# Designing a minibinder against a RelE/ParE family toxin

The surface this binder covers consists of a strand, the acidic and hydrophobic helical faces beside it, and a helical patch from much later in the chain. It belongs to a type II toxin-antitoxin system RelE/ParE family toxin from the Rhizobium/Agrobacterium group.

Target sequence: MTSDDAIDIKEVLFLSPRVEEDYLAQPAEVIEAFDARITAVQNLRRLPARHHQALSGNAKGIEELRVFHDSNTYRTYYLAAYDEVVILIDAGMKKSKQGGEIPAEQVVRLLERKRQADQFYTRNRVLLRERYDARQRRRQSE

The starting binder has 72 residues, with two helices and a connecting loop at the interface.

Starting sequence: MTPEERARLAKEVLRAVYAEARRLFRERVEELKEELRAKGLPTDSPAVYNANDFREIRDRSRAKYEALAAAQ

All structures here are computed, and every gain, loss or tie in binding is a prediction rather than a measurement. Each design makes one substitution in the incumbent, the best binder so far, and is compared with it.

## N52D

Problem: Binder N52, in helix 2, hydrogen-bonds to the backbone of target V12. What happens if its amide becomes a carboxylate?

Solution: Predicted affinity holds steady, and N52 stays. Aspartate keeps the V12 bond, adds another to target Q42 and forms a salt bridge with R135, but it also lies near the negative D8. Attraction and repulsion may cancel.

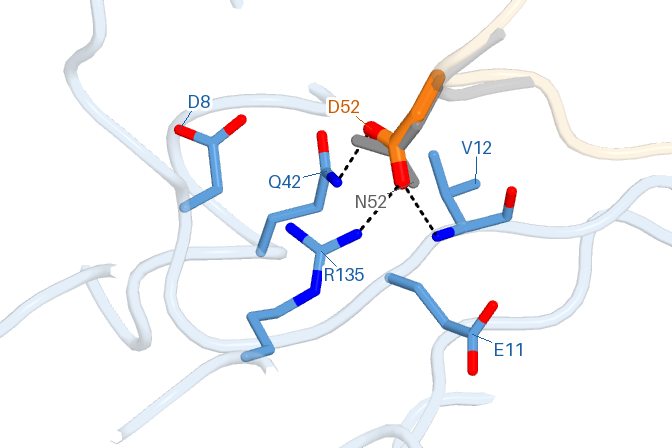
N52D with target D8, E11, V12, Q42 and R135; close-ups show the old side chain in gray, the new in orange and target residues in blue. The close-ups each come from a single predicted structure, whose polar contacts are dashed; the text counts only contacts that most of the models share.

## F54A

Problem: In helix 2, binder F54 rests against target L24. What does removing the ring do?

Solution: There is little change in predicted affinity, so the incumbent stands. Alanine only grazes target F14, and a few contacts elsewhere disappear. Binder R58 now leans on target L24 and I31, which may compensate for the ring.

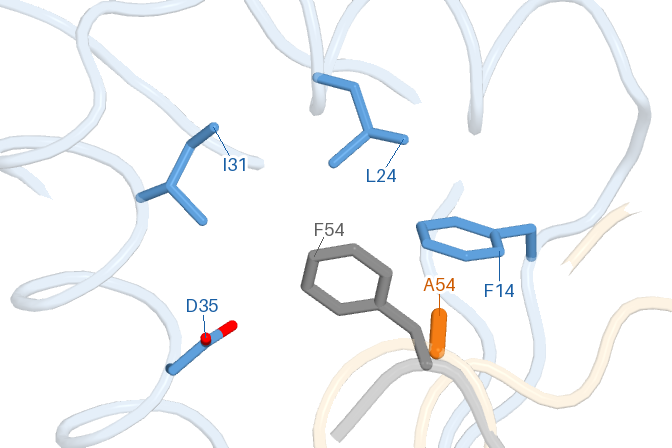
F54A with target F14, L24, I31 and D35.

## R58D

Problem: Binder R58, also in helix 2, forms salt bridges with target E32 and D35. How does reversing its charge play out?

Solution: Predicted affinity decreases sharply, and R58 stays. Aspartate finds no lasting partner, and binder R55 loses its own bridge to D35. A short acid seems poorly suited to facing these carboxylates.

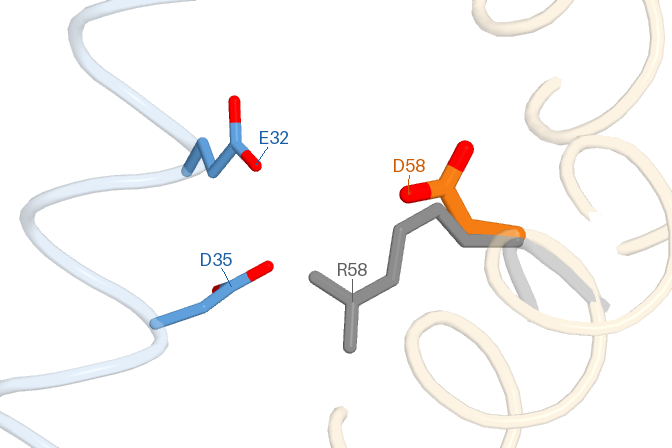
R58D with target E32 and D35.

## R58I

Problem: What if the same arginine, bridging target E32 and D35, becomes an uncharged isoleucine?

Solution: The decrease in predicted affinity is again large, and the substitution is dropped. Isoleucine makes no persistent contact, and the bridge from binder R55 to D35 goes too. Since a neutral residue also fares badly, losing the long, positive side chain probably matters more than gaining a negative one.

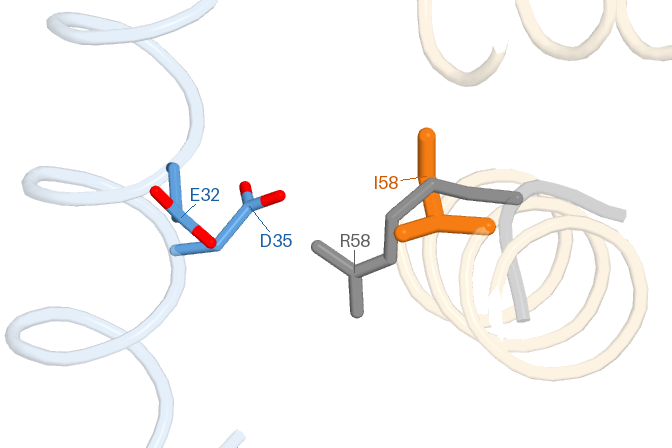
R58I with target E32 and D35.

## N50E

Problem: Binder N50, in the loop, hydrogen-bonds to target E11 and lies against L13. How does glutamate fare here?

Solution: Predicted affinity decreases, so N50 remains. Glutamate still touches L13 and gains a salt bridge with target R131, but it places negative charge beside E11. That repulsion plausibly outweighs the new bridge.

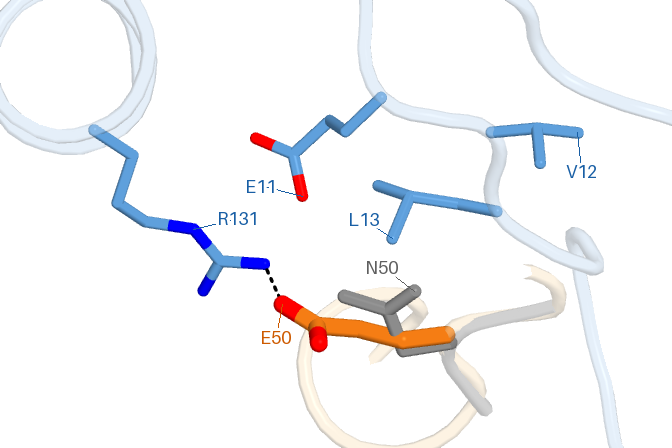
N50E with target E11, V12, L13 and R131.

## N52I

Problem: Binder N52 reaches the backbone of target V12 through a hydrogen bond. What follows from putting isoleucine there?

Solution: This design is set aside because predicted affinity decreases. Isoleucine's side chain cannot hydrogen-bond and has no stable contact, while binder F25 and P46 lose some packing along the target strand. Asparagine and aspartate both make the V12 bond, suggesting that it helps seat the binder.

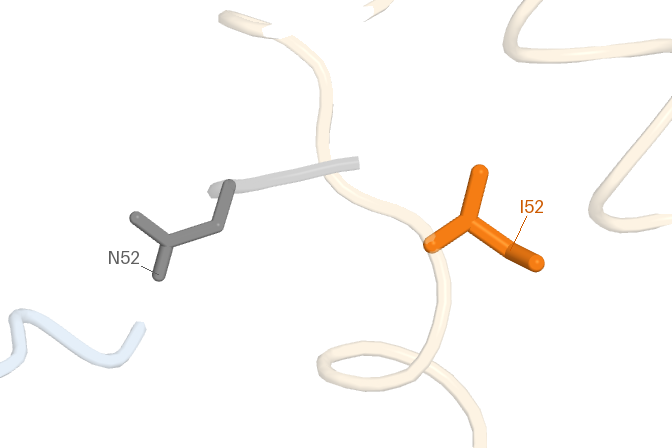
N52I, with the old binder laid onto the new pose and no target residue near enough to draw.

## V29I

Problem: Binder V29, in helix 1, has no consistent contact with the target. What does one extra carbon do?

Solution: Predicted affinity increases, and the V29I design becomes the incumbent. Isoleucine has no consistent target contact either, so the interface contacts do not explain the gain. Better packing within the binder is one possibility.

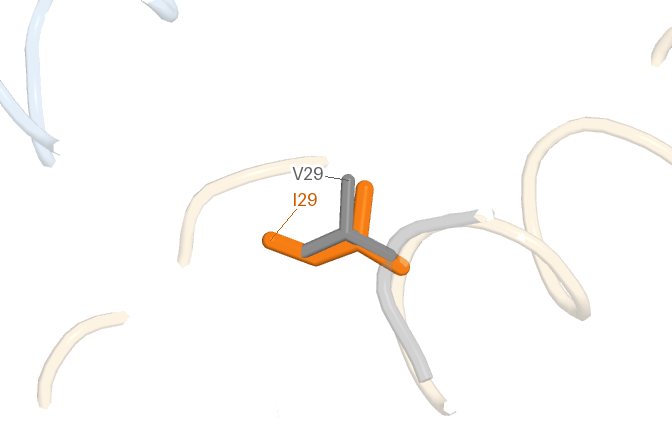
V29I, with no target residue near enough to draw.

## R15Y

Problem: In the incumbent, binder R15 of helix 1 forms a salt bridge with target E29. How does tyrosine compare?

Solution: The two are about level in predicted affinity, and R15 is kept. Tyrosine lies against target A28 and E29 and hydrogen-bonds to the latter, while binder K11 takes up a salt bridge with E29. These contacts may replace what arginine supplies.

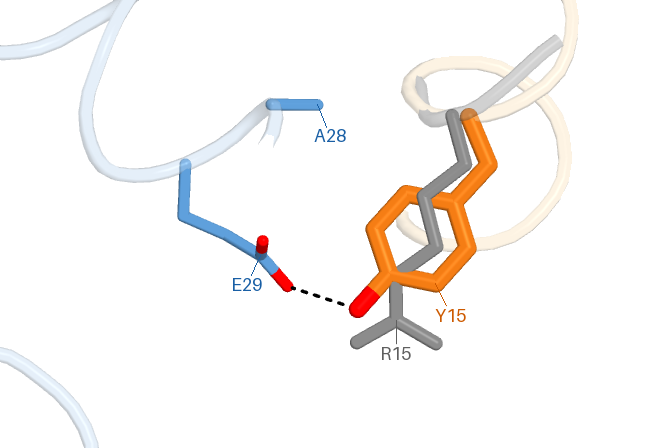
R15Y with target A28 and E29.

## F25M

Problem: Binder F25, in helix 1, nestles against target F14, E20 and L24. What happens with a flexible methionine instead?

Solution: Predicted affinity decreases, and the incumbent keeps F25. Methionine only brushes E20 and L24 and misses F14, and binder R26 loses its salt bridge to E20. A thin chain probably fills this space less well than a broad ring.

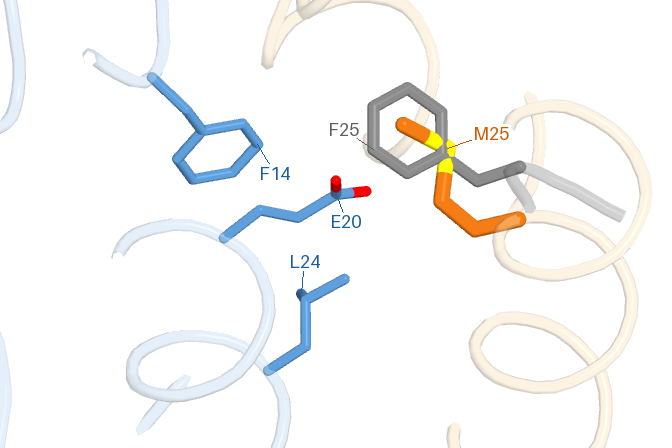
F25M with target F14, E20 and L24.

## F25V

Problem: How does a compact, branched valine do in place of the binder ring that touches target F14, E20 and L24?

Solution: Valine also brings a decrease in predicted affinity and is discarded. It reaches only L24. Binder I29 now touches target E20 and binder K33 pairs with E21, but the R26 bridge is lost. Hydrophobicity without enough reach appears insufficient.

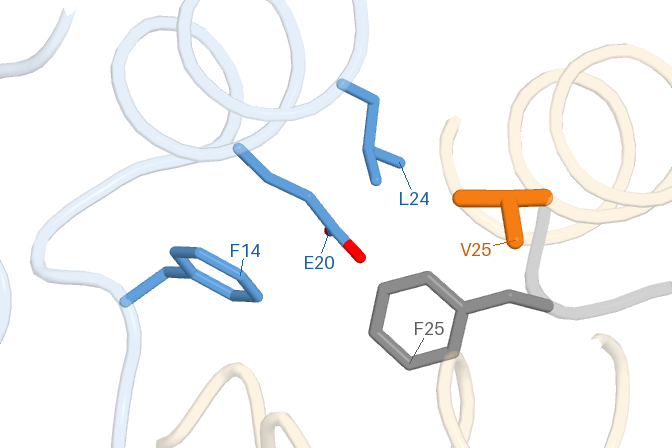
F25V with target F14, E20 and L24.

## A47F

Problem: In the incumbent's loop, A47 touches target F120. What comes of replacing its methyl group with a bulky aromatic side chain?

Solution: Predicted affinity increases, so A47F joins V29I in the new incumbent. The ring lies against target L13, F120, N124, L127, L128 and R131, spanning the strand and the late helical patch. Covering this largely hydrophobic surface likely explains the gain, which comes even though binder N50 loses its hydrogen bond to E11.

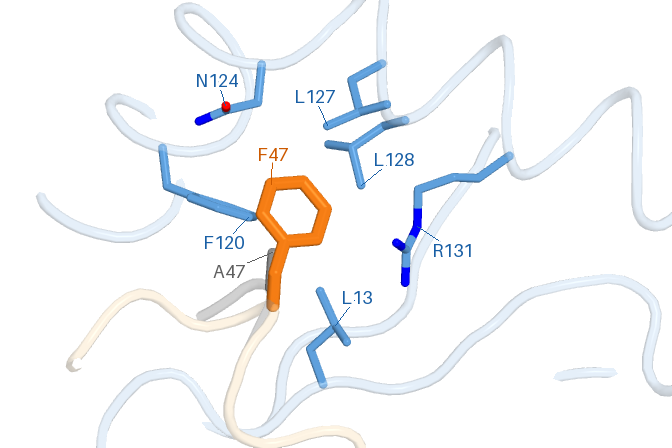
A47F with target L13, F120, N124, L127, L128 and R131.

## F25K

Problem: Binder F25 contacts the acidic target E20 as well as F14 and L24. What does a positive lysine do here?

Solution: The result is a decrease in predicted affinity, leaving F25 in place. Lysine forms a salt bridge with E20, but binder R26 loses its own, and the packing against F14 and L24 is gone. All three replacements lose both the F14 contact and the R26 bridge, so the ring may help sustain the whole cluster.

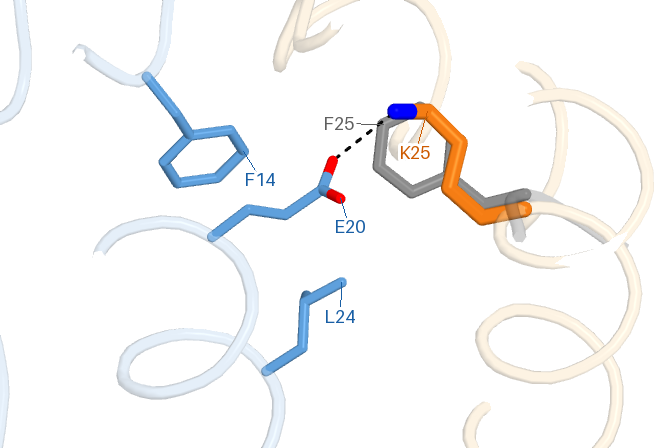
F25K with target F14, E20 and L24.

## Y49F

Problem: Binder Y49, in the loop, shares a backbone hydrogen bond with target F14 and rests against F14, P17 and E20. What if its hydroxyl is removed?

Solution: Predicted affinity is essentially unchanged, and Y49 stays. Phenylalanine preserves these contacts and also touches target S16. The ring and backbone seem to do the work.

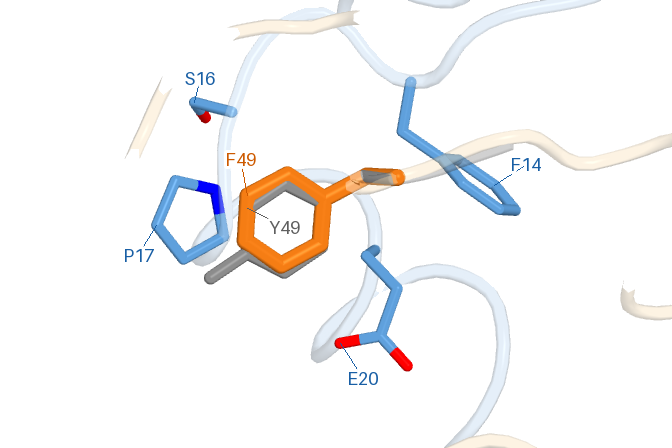
Y49F with target F14, S16, P17 and E20.

## R55L

Problem: In the incumbent, R55 of helix 2 lies along target D35 and hydrogen-bonds to T39 and Q42. How does leucine fare?

Solution: Predicted affinity barely moves, so R55 is retained. Leucine touches D35 but makes neither hydrogen bond, suggesting that those bonds add little. Nearby, binder Y18 switches its hydrogen bond from target E32 to D35, and binder R58 loses its E32 bridge.

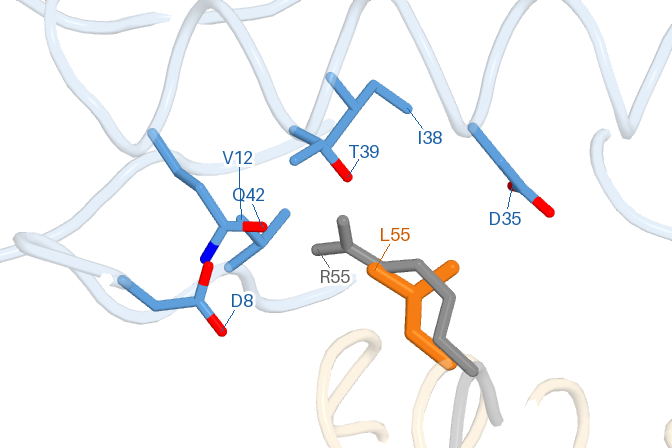
R55L with target D8, V12, D35, I38, T39 and Q42.

## R22K

Problem: Binder R22, in helix 1, sits against target L24 and hydrogen-bonds to its backbone. What changes with lysine?

Solution: The design ties with the incumbent in predicted affinity and does not replace it. Lysine reproduces both interactions, so a long side chain ending in a hydrogen-bond donor appears sufficient.

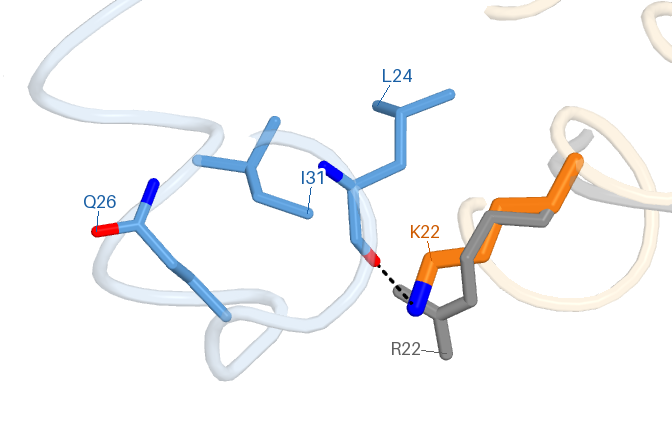
R22K with target L24, Q26 and I31.

## F54Y

Problem: What does adding a hydroxyl do to binder F54, whose ring meets target L24?

Solution: Predicted affinity stays about the same, and F54 remains. Tyrosine keeps the L24 contact and hydrogen-bonds to target D35. However, binder Y18 and R58 lose their polar links to E32, and binder R22 loses its bond to the L24 backbone, perhaps offsetting the addition.

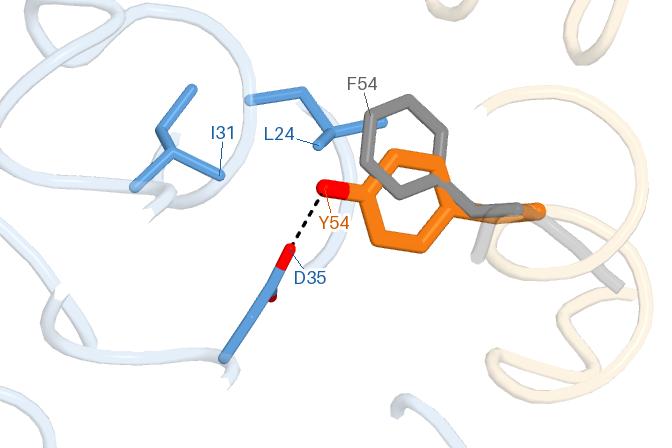
F54Y with target L24, I31 and D35.

## R55N

Problem: Binder R55 touches target D35 and reaches T39 and Q42 with hydrogen bonds. What is the effect of a short, polar asparagine?

Solution: No clear shift in predicted affinity appears, and the incumbent stands. Asparagine only skims D35 and Q42, while binder Y18 and R58 rearrange as they do with leucine. Position 55 seems tolerant of quite different side chains.

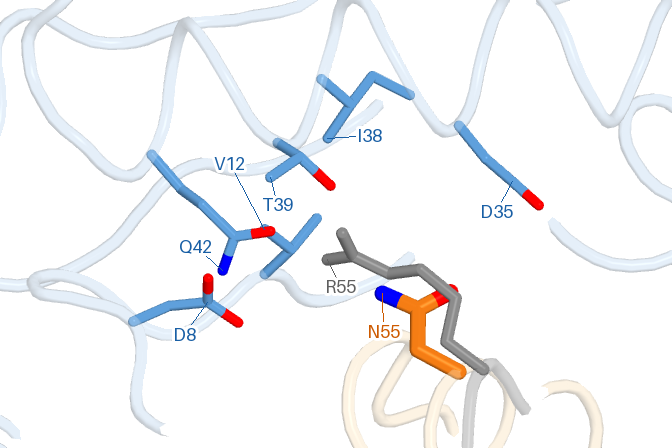
R55N with target D8, V12, D35, I38, T39 and Q42.

## The resulting binder

The best design overall is V29I+A47F. Its predicted affinity shows a large increase over the start, and its interface is modelled with confidence.

Final sequence: MTPEERARLAKEVLRAVYAEARRLFRERIEELKEELRAKGLPTDSPFVYNANDFREIRDRSRAKYEALAAAQ

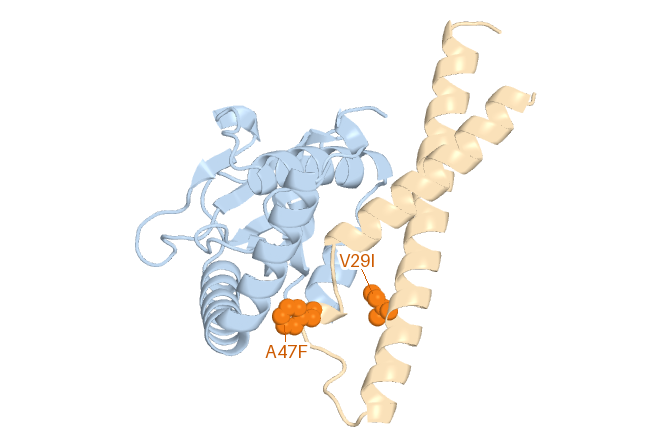
The whole final complex, with the target in pale blue, the binder in pale orange and the side chains that differ from the start as orange spheres.

## What this target wants from a binder

The predictions favor aromatic rings at two binder positions. F47 covers the patch around target L13, F120, L127 and L128, while F25 meets target F14, E20 and L24, where methionine, valine and lysine all fall short. Isoleucine is preferred to valine at binder position 29, for reasons the contacts leave open.

On the acidic helix, the models favor arginine at binder position 58, facing target E32 and D35, and strongly disfavor aspartate or isoleucine there. Its E32 bridge can lapse at little predicted cost while the D35 bridge remains.

Along the target strand, binder Y49 and A51 make backbone hydrogen bonds to F14 and V12. The predictions favor a small polar residue at binder position 52 that can also bond to V12. They argue against isoleucine there, and against glutamate at position 50, beside target E11.

Binder positions 15, 22, 49, 54 and 55 accept the substitutions tried with little predicted change, although those at 22 and 49 are conservative. A new salt bridge or hydrogen bond is therefore best weighed against the contacts it displaces and the charges it approaches.